The target is a response regulator from a Verrucomicrobiota bacterium.

Target sequence: MTRQPGHLTILLVENHEDTITYVRRFLEHYGHEVRVGRTVQEALAQVEQKEPDVILSDIGLPDGDGWNLLQQLRLKTKAYAIAMSGFGARADLDRSLAAGYQDHLVKPFAPNKLLDALRRAEQWLGNR

Starting minibinder sequence: SILEEFEELEKEFEKQGDPEADLARFLARMYKKKVERTPSEEVEKDPVVQQGLAALKQMLEERQ

The predicted pose of the binder on its target:
């Protein structure tokens, strides 16, 4: 087993400070390692330093979008990718799927929805 | 009202103070802002709002 059970390395791509604070604390409480990128460029740099198990990315970013980000990241990593968006418009869901996201959370989401997505990530990573 | 329900959830999670409750409180505030910007007739039919309310209520019940 190359990954510790119940421990994920999560790249959180988000630029809103309150969201970073609360989501990071929540994820760390559940035993996960969290790295943060506030922009597309920061996220790319974080993946170069350490390949994550999970990418949890906002679609709206200051220097681009999470769809283009994942297309670039797929050159470097096969992490389980979870998109976050402000509203669940069908077009955003379809575009997230086309960009290669395996999961999509509509903000604001309840904490158990995030836990459910992480359980799916663990199953996916364990079956690869 | 739906606004009052999110306000009560925010207050209840504030009392608990752990990281899960802190995230739930933050999310209740975000839902409250969404409700404030949404016409009252549409808010009752908005599936994102209704699902968020139910999920946060369930989370609170499980912690009691």
């Amino acid at each position: 087993m190359t990954r510790q059970p119940g421990h994920l390395t999560i790249l959180l791509v988000e630029n809103h400070e309150d969201t970073i604070t609360y989501v990071r604390r929540f994820l760390e409480h559940y035993g996960h390692e969290v790295r943060v990128g506030r922009t597309v460029q920061e996220a790319l740099a974080q993946v170069e330093q350490k390949e994550p198990d999970v990418i949890l990315s906002d679609i709206g970013l200051p220097d681009g979008d999470g769809w283009n980000l994942l297309q670039q990241l797929r050159l470097k990593t096969k992490a389980y990718a979870i998109a976050m968006s402000g509203f669940g418009a069908r077009a955003d869901l379809d575009r997230s799927l086309a960009a290669g996201y395996q999961d999509h959370l509509v903000k604001p989401f309840a904490p158990n929805k995030l836990l459910d997505a992480l359980r799916r990530a663990e199953q996916w990573l364990g079956n690869r | 009202s739906i606004l009052e329900e999110f306000e009560e959830l925010e207050k209840e999670f504030e009392k608990q103070g752990d990281p899960e409750a802190d995230l739930a409180r933050f999310l209740a505030r975000m839902y409250k802002k969404k409700v404030e910007r949404t016409p009252s007739e549409e808010v009752e039919k908005d599936p994102v709002v209704q699902q968020g309310l139910a999920a946060l209520k369930q989370m609170l019940e499980e912690r009691q």

All structures and binding changes here are computed predictions, not laboratory measurements.

## Design 1: position 27

The first binder mutation is L to Q at position 27, in helix 2, where leucine rests against target P108, F109, A110 and P111. It likely favors complex formation by a wide margin and is carried forward.

Q27 still touches P108 and F109 and adds a hydrogen bond to the F109 backbone, while binder A24 now meets target P111. The amide probably satisfies a backbone group that leucine could only cover.

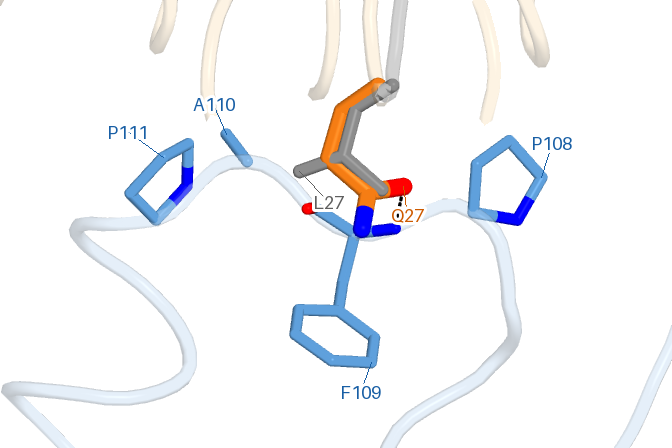
L to Q at position 27, with the old side chain gray, the new one orange and target P108 through P111 blue. Here and below, any dashes link polar atoms that lie close in one sampled model; the discussion ignores those that don't recur across predictions.

## Design 2: position 31

Next is Y to K at position 31, in helix 2. The tyrosine lies against target P108 and hydrogen bonds to its backbone. Versus the best design so far, this one is predicted to bind far worse and is dropped.

No reliable bound arrangement emerges. A flexible, charged chain is plausibly a poor substitute for a ring against proline.

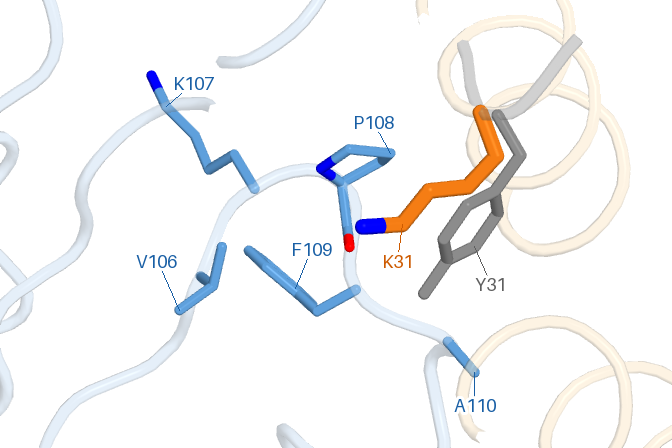
Y to K at position 31, overlaid on the earlier design's pose, with target V106 through A110.

## Design 3: position 59

In helix 4, M to W at position 59 replaces a methionine touching target P111. Relative to the best design so far, predicted binding deteriorates, so methionine stays.

W59 also touches P111, and binder E20 gains packing against target Y30. These contacts do not explain the loss.

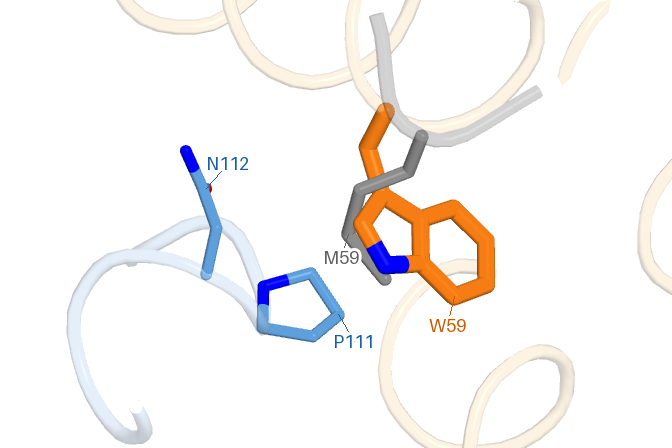
M to W at position 59, with target P111 and N112.

## Design 4: position 56

L to R at position 56 changes a helix 4 leucine that contacts target A110. Next to the best design so far, the variant is expected to bind much worse and is set aside.

The binder cannot be placed with confidence. Arginine may be too long and too polar for this small nonpolar contact.

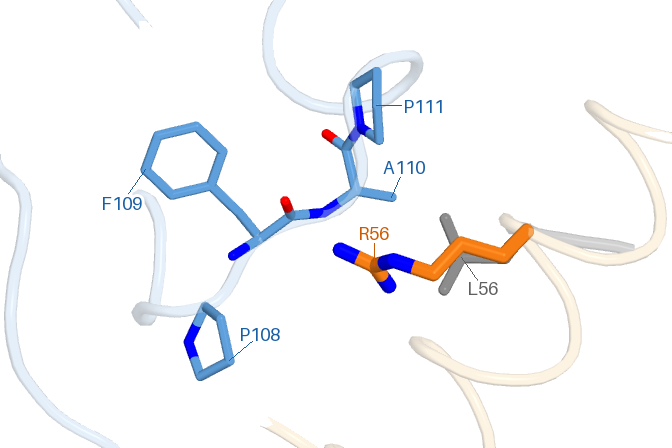
L to R at position 56, with target P108 through P111.

## Design 5: positions 19 and 48

P to M at position 19 comes with V to L at position 48. The proline, in helix 2, touches target R25 and H29; the valine, in helix 4, touches target V106. In silico, the pair looks like a major downgrade, and neither is kept.

The modelled complex is too uncertain to interpret, and either mutation could be responsible.

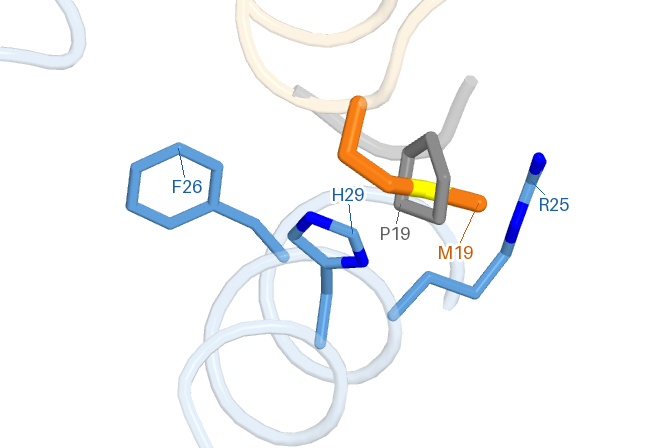
P to M at position 19, with target R25, F26 and H29.

## Design 6: position 31

Y to F at position 31 removes the hydroxyl from the tyrosine that hydrogen bonds to the backbone of target P108. Predicted binding is impaired, and tyrosine is retained.

F31 touches target F87 and P108, and binder E20 gains packing against target Y30. In this setting, the added packing apparently fails to repay the lost hydrogen bond.

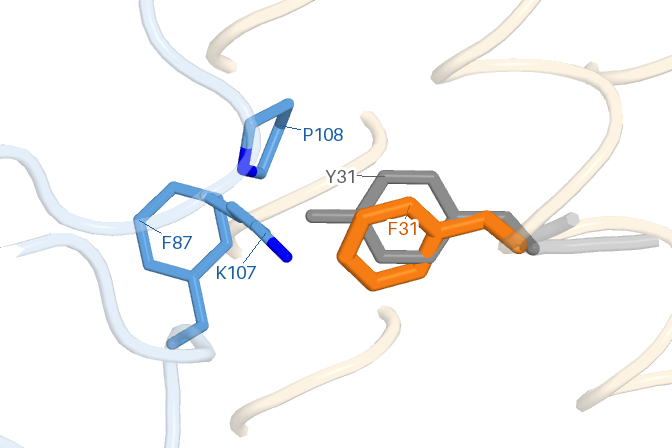
Y to F at position 31, with the old binder overlaid on the new pose beside target F87, K107 and P108.

## Design 7: position 26

F to K at position 26 replaces a helix 2 ring lying across target D18, T19 and Y22. The mutation likely disfavors complex formation strongly and is discarded.

There is no dependable placement to inspect. Although lysine could in principle pair with D18, the patch seems to need the broad nonpolar surface of the ring.

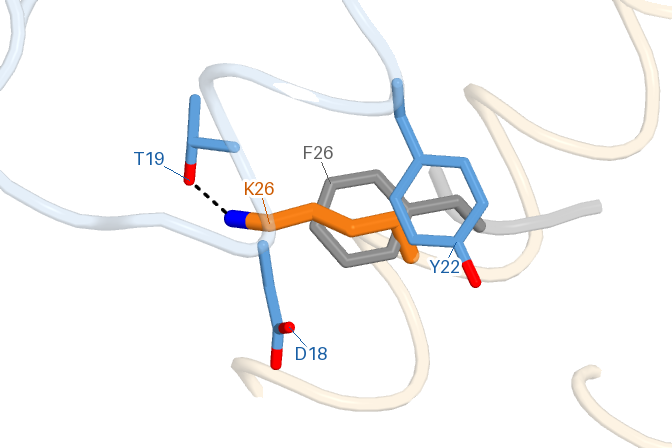
F to K at position 26, with target D18, T19 and Y22.

## Design 8: position 24

A to D at position 24 alters the helix 2 alanine beside target P111. Versus the best design so far, it is modelled to bind far worse, so alanine stays.

The bound geometry is uncertain. A carboxylate pressed against proline would probably shed water without gaining a polar partner.

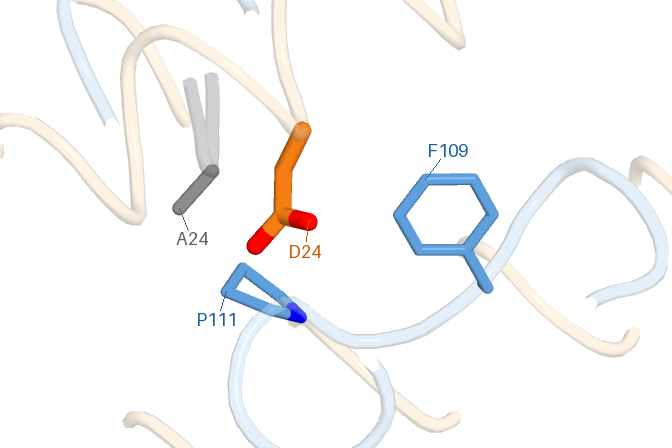
A to D at position 24, with target F109 and P111.

## Design 9: position 48

V to H at position 48 replaces the valine touching target V106. Relative to the best design so far, computed binding improves greatly, and H48 is carried forward with Q27.

Histidine keeps the V106 contact, reaches target F87 and hydrogen bonds to the backbone of target P108. Binder V49 also meets F87. As at position 27, the gain plausibly comes from one side chain that both packs and bonds to the target backbone.

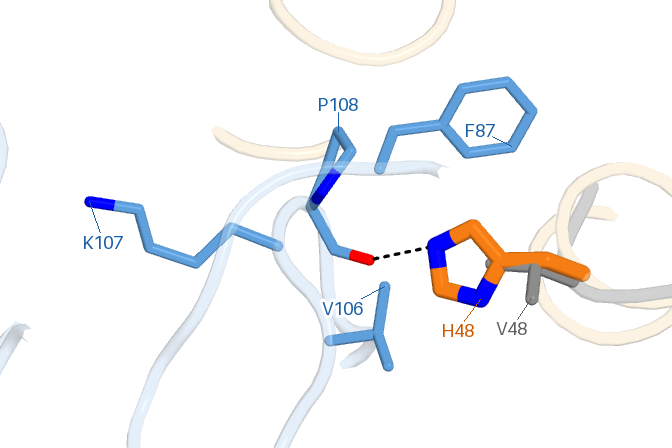
V to H at position 48, with target F87, V106, K107 and P108.

## Design 10: position 22

D to V at position 22 replaces a helix 2 aspartate that touches target Y22 and forms a salt bridge with target R25. Next to the best design so far, the variant is predicted to bind much worse and is dropped.

V22 still touches Y22 but cannot pair with the arginine, which suggests that the salt bridge is the valuable interaction here.

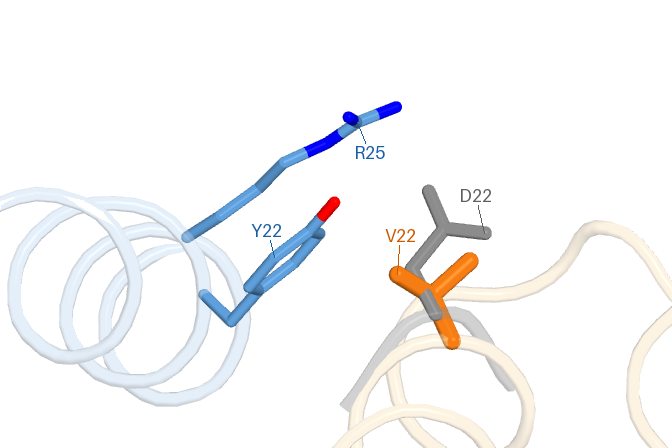
D to V at position 22, with target Y22 and R25.

## Design 11: position 30

M to Q at position 30 changes a helix 2 methionine resting on target P108. Checked in silico, it looks like a wash, and methionine remains.

Q30 makes the same contact, so side chain length may matter more here than polarity.

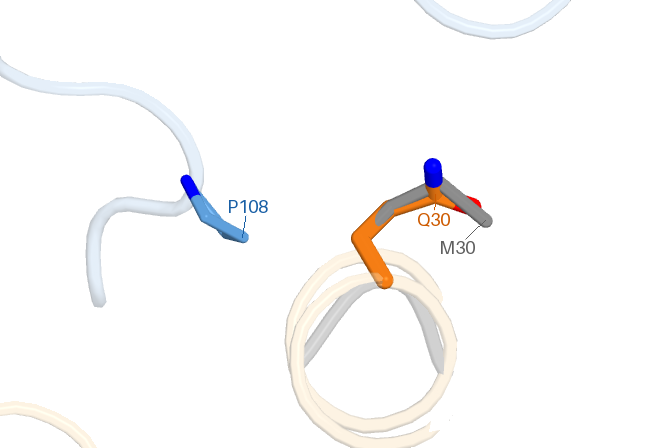
M to Q at position 30, with target P108.

## Design 12: positions 27 and 48

Q to L at position 27 is paired with H to A at position 48. The old residues hydrogen bond to the backbones of target F109 and P108, respectively. Predicted binding is severely impaired, and both mutations are discarded.

L27 spreads over target P108 through P111, while A48 touches only target F87. Both hydrogen bonds disappear. The result fits designs 1 and 9, though it does not reveal each mutation's share.

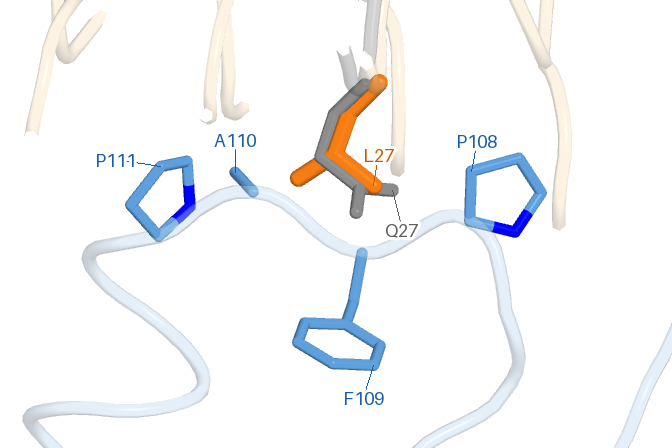
Q to L at position 27, with target P108 through P111.

## Design 13: positions 26 and 48

F to L at position 26 accompanies H to V at position 48. The phenylalanine covers target D18, T19 and Y22, and the histidine engages target F87, V106 and P108. Together the mutations likely disfavor complex formation heavily, and neither is kept.

No trustworthy complex results. Design 9 suggests that returning to valine is costly by itself, so leucine at 26 cannot be judged separately.

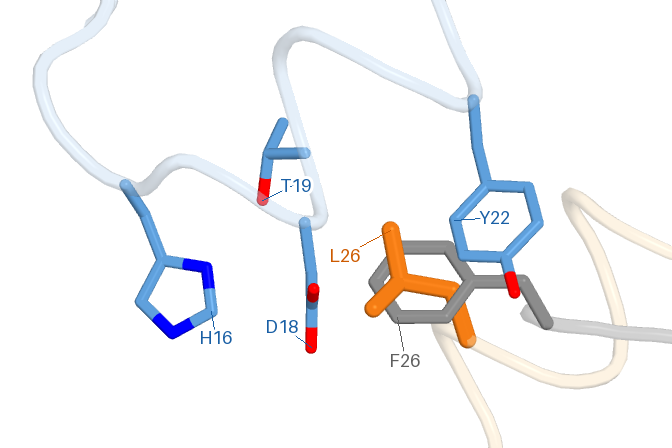
F to L at position 26, with target H16, D18, T19 and Y22.

## Design 14: positions 31 and 34

Y to F at position 31 now comes with K to L at position 34, also in helix 2. The tyrosine bonds to the backbone of target P108, and the lysine touches target F87 and P108. Versus the best design so far, this one is predicted to bind better, and both mutations are carried forward.

F31 lies against target P108 and F109, L34 touches F87, and binder H48 gains a hydrogen bond to the backbone of target V106. Why does this differ from design 6? Leucine may suit F87 better than lysine does, or H48, absent then, may make the hydroxyl dispensable by bonding to P108 itself. These designs do not separate the possibilities.

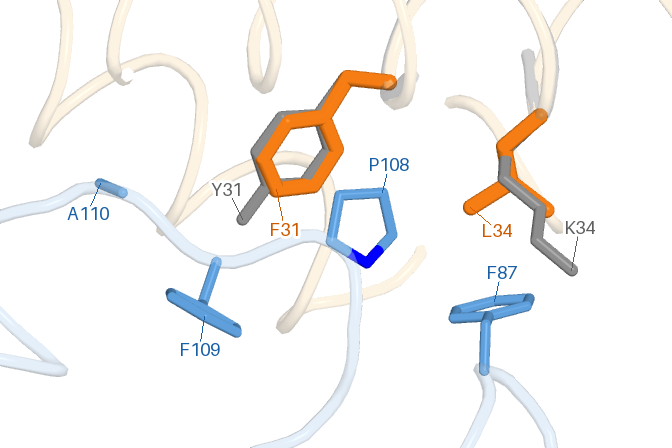
Y to F at position 31 and K to L at position 34, with target F87, P108, F109 and A110.

## Design 15: positions 18 and 56

D to Y at position 18 is combined with L to W at position 56. The aspartate, in a binder loop, only grazes target R25, and the leucine contacts target A110. Relative to the best design so far, modelled binding deteriorates sharply, and the pair is dropped.

Y18 finds no consistent partner. W56 touches target F109, A110 and P111 and bonds to the F109 backbone, but the binder shifts. Its F6, P19 and E20 gain contacts with target P108, Y30 and P111, respectively, while its P19, E20 and L23 lose target R25, F26 and Y22. Tryptophan's bulk may be displacing helix 2, although neither mutation is tested alone.

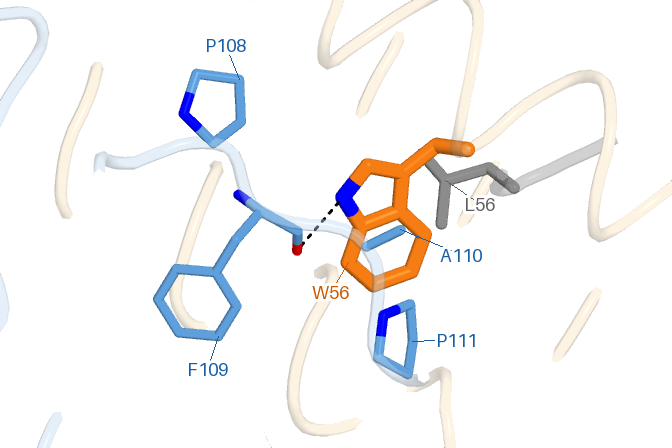
L to W at position 56, with target P108 through P111.

## Design 16: position 25

R to M at position 25 changes an arginine in binder helix 2 that has no lasting contact with the target. Next to the best design so far, the variant is expected to bind about equally well and is not adopted.

M25 reaches target Y22, but this extra contact apparently adds little.

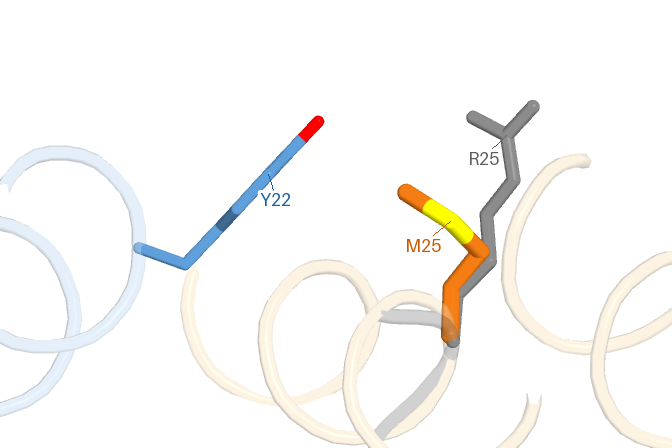
R to M at position 25, with target Y22.

## Design 17: position 24

A to G at position 24 removes the methyl group touching target P111. Predicted binding is essentially preserved, and alanine is retained.

G24 only brushes P111. Taken with design 8, this suggests that the position tolerates a missing methyl far better than added charge or bulk.

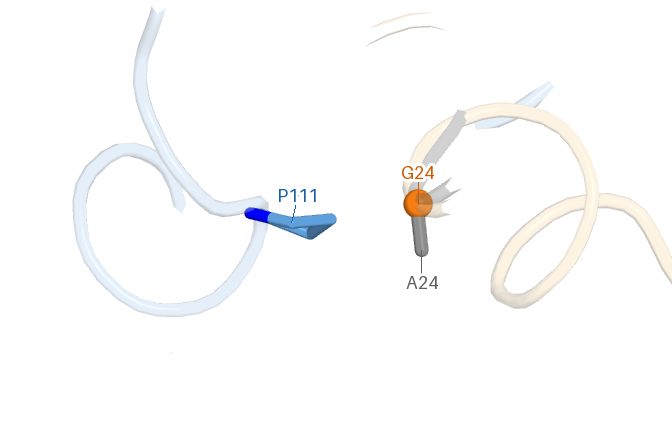
A to G at position 24, with target P111.

## What this target wants

The best design overall is design 14, which carries Q27, F31, L34 and H48. It has a confidently modelled interface and is predicted to bind far better than the start.

Final sequence: SILEEFEELEKEFEKQGDPEADLARFQARMFKKLVERTPSEEVEKDPHVQQGLAALKQMLEERQ

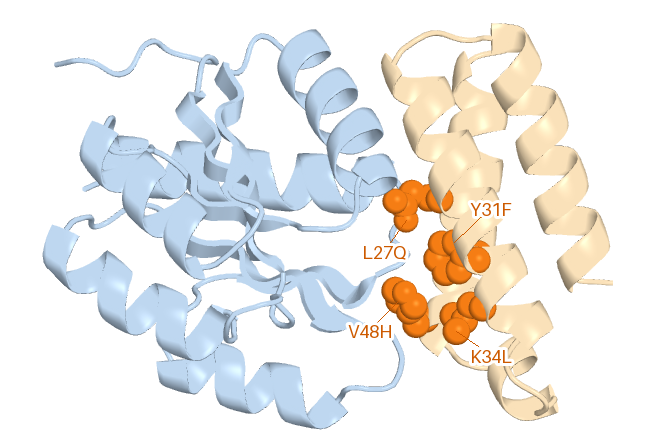
The final complex, with the target pale blue, the binder pale orange and side chains that differ from the start as orange spheres.

Binder helices 2 and 4 carry most of the interface. Along target V106 to F109, the predictions favor side chains that pack while hydrogen bonding to the backbone: glutamine at 27 and histidine at 48. With those present, they favor the nonpolar pair F31 and L34 against target P108, F109 and F87.

On the target's helical side, they favor an acid at binder position 22 to pair with target R25, and phenylalanine over lysine at 26. Binder P19, E20 and L23 also contact this side, though none is tested alone. Near target A110 and P111, they favor a small residue at binder position 24, leucine at 56 and methionine at 59. Binder positions 25 and 30 tolerate the mutations tried.

The predictions argue against lysine at 26 or 31, aspartate at 24, arginine at 56, and tryptophan at 59 and possibly 56. They also argue against giving up the salt bridge at 22 or the backbone hydrogen bonds at 27 and 48 for nonpolar contact alone.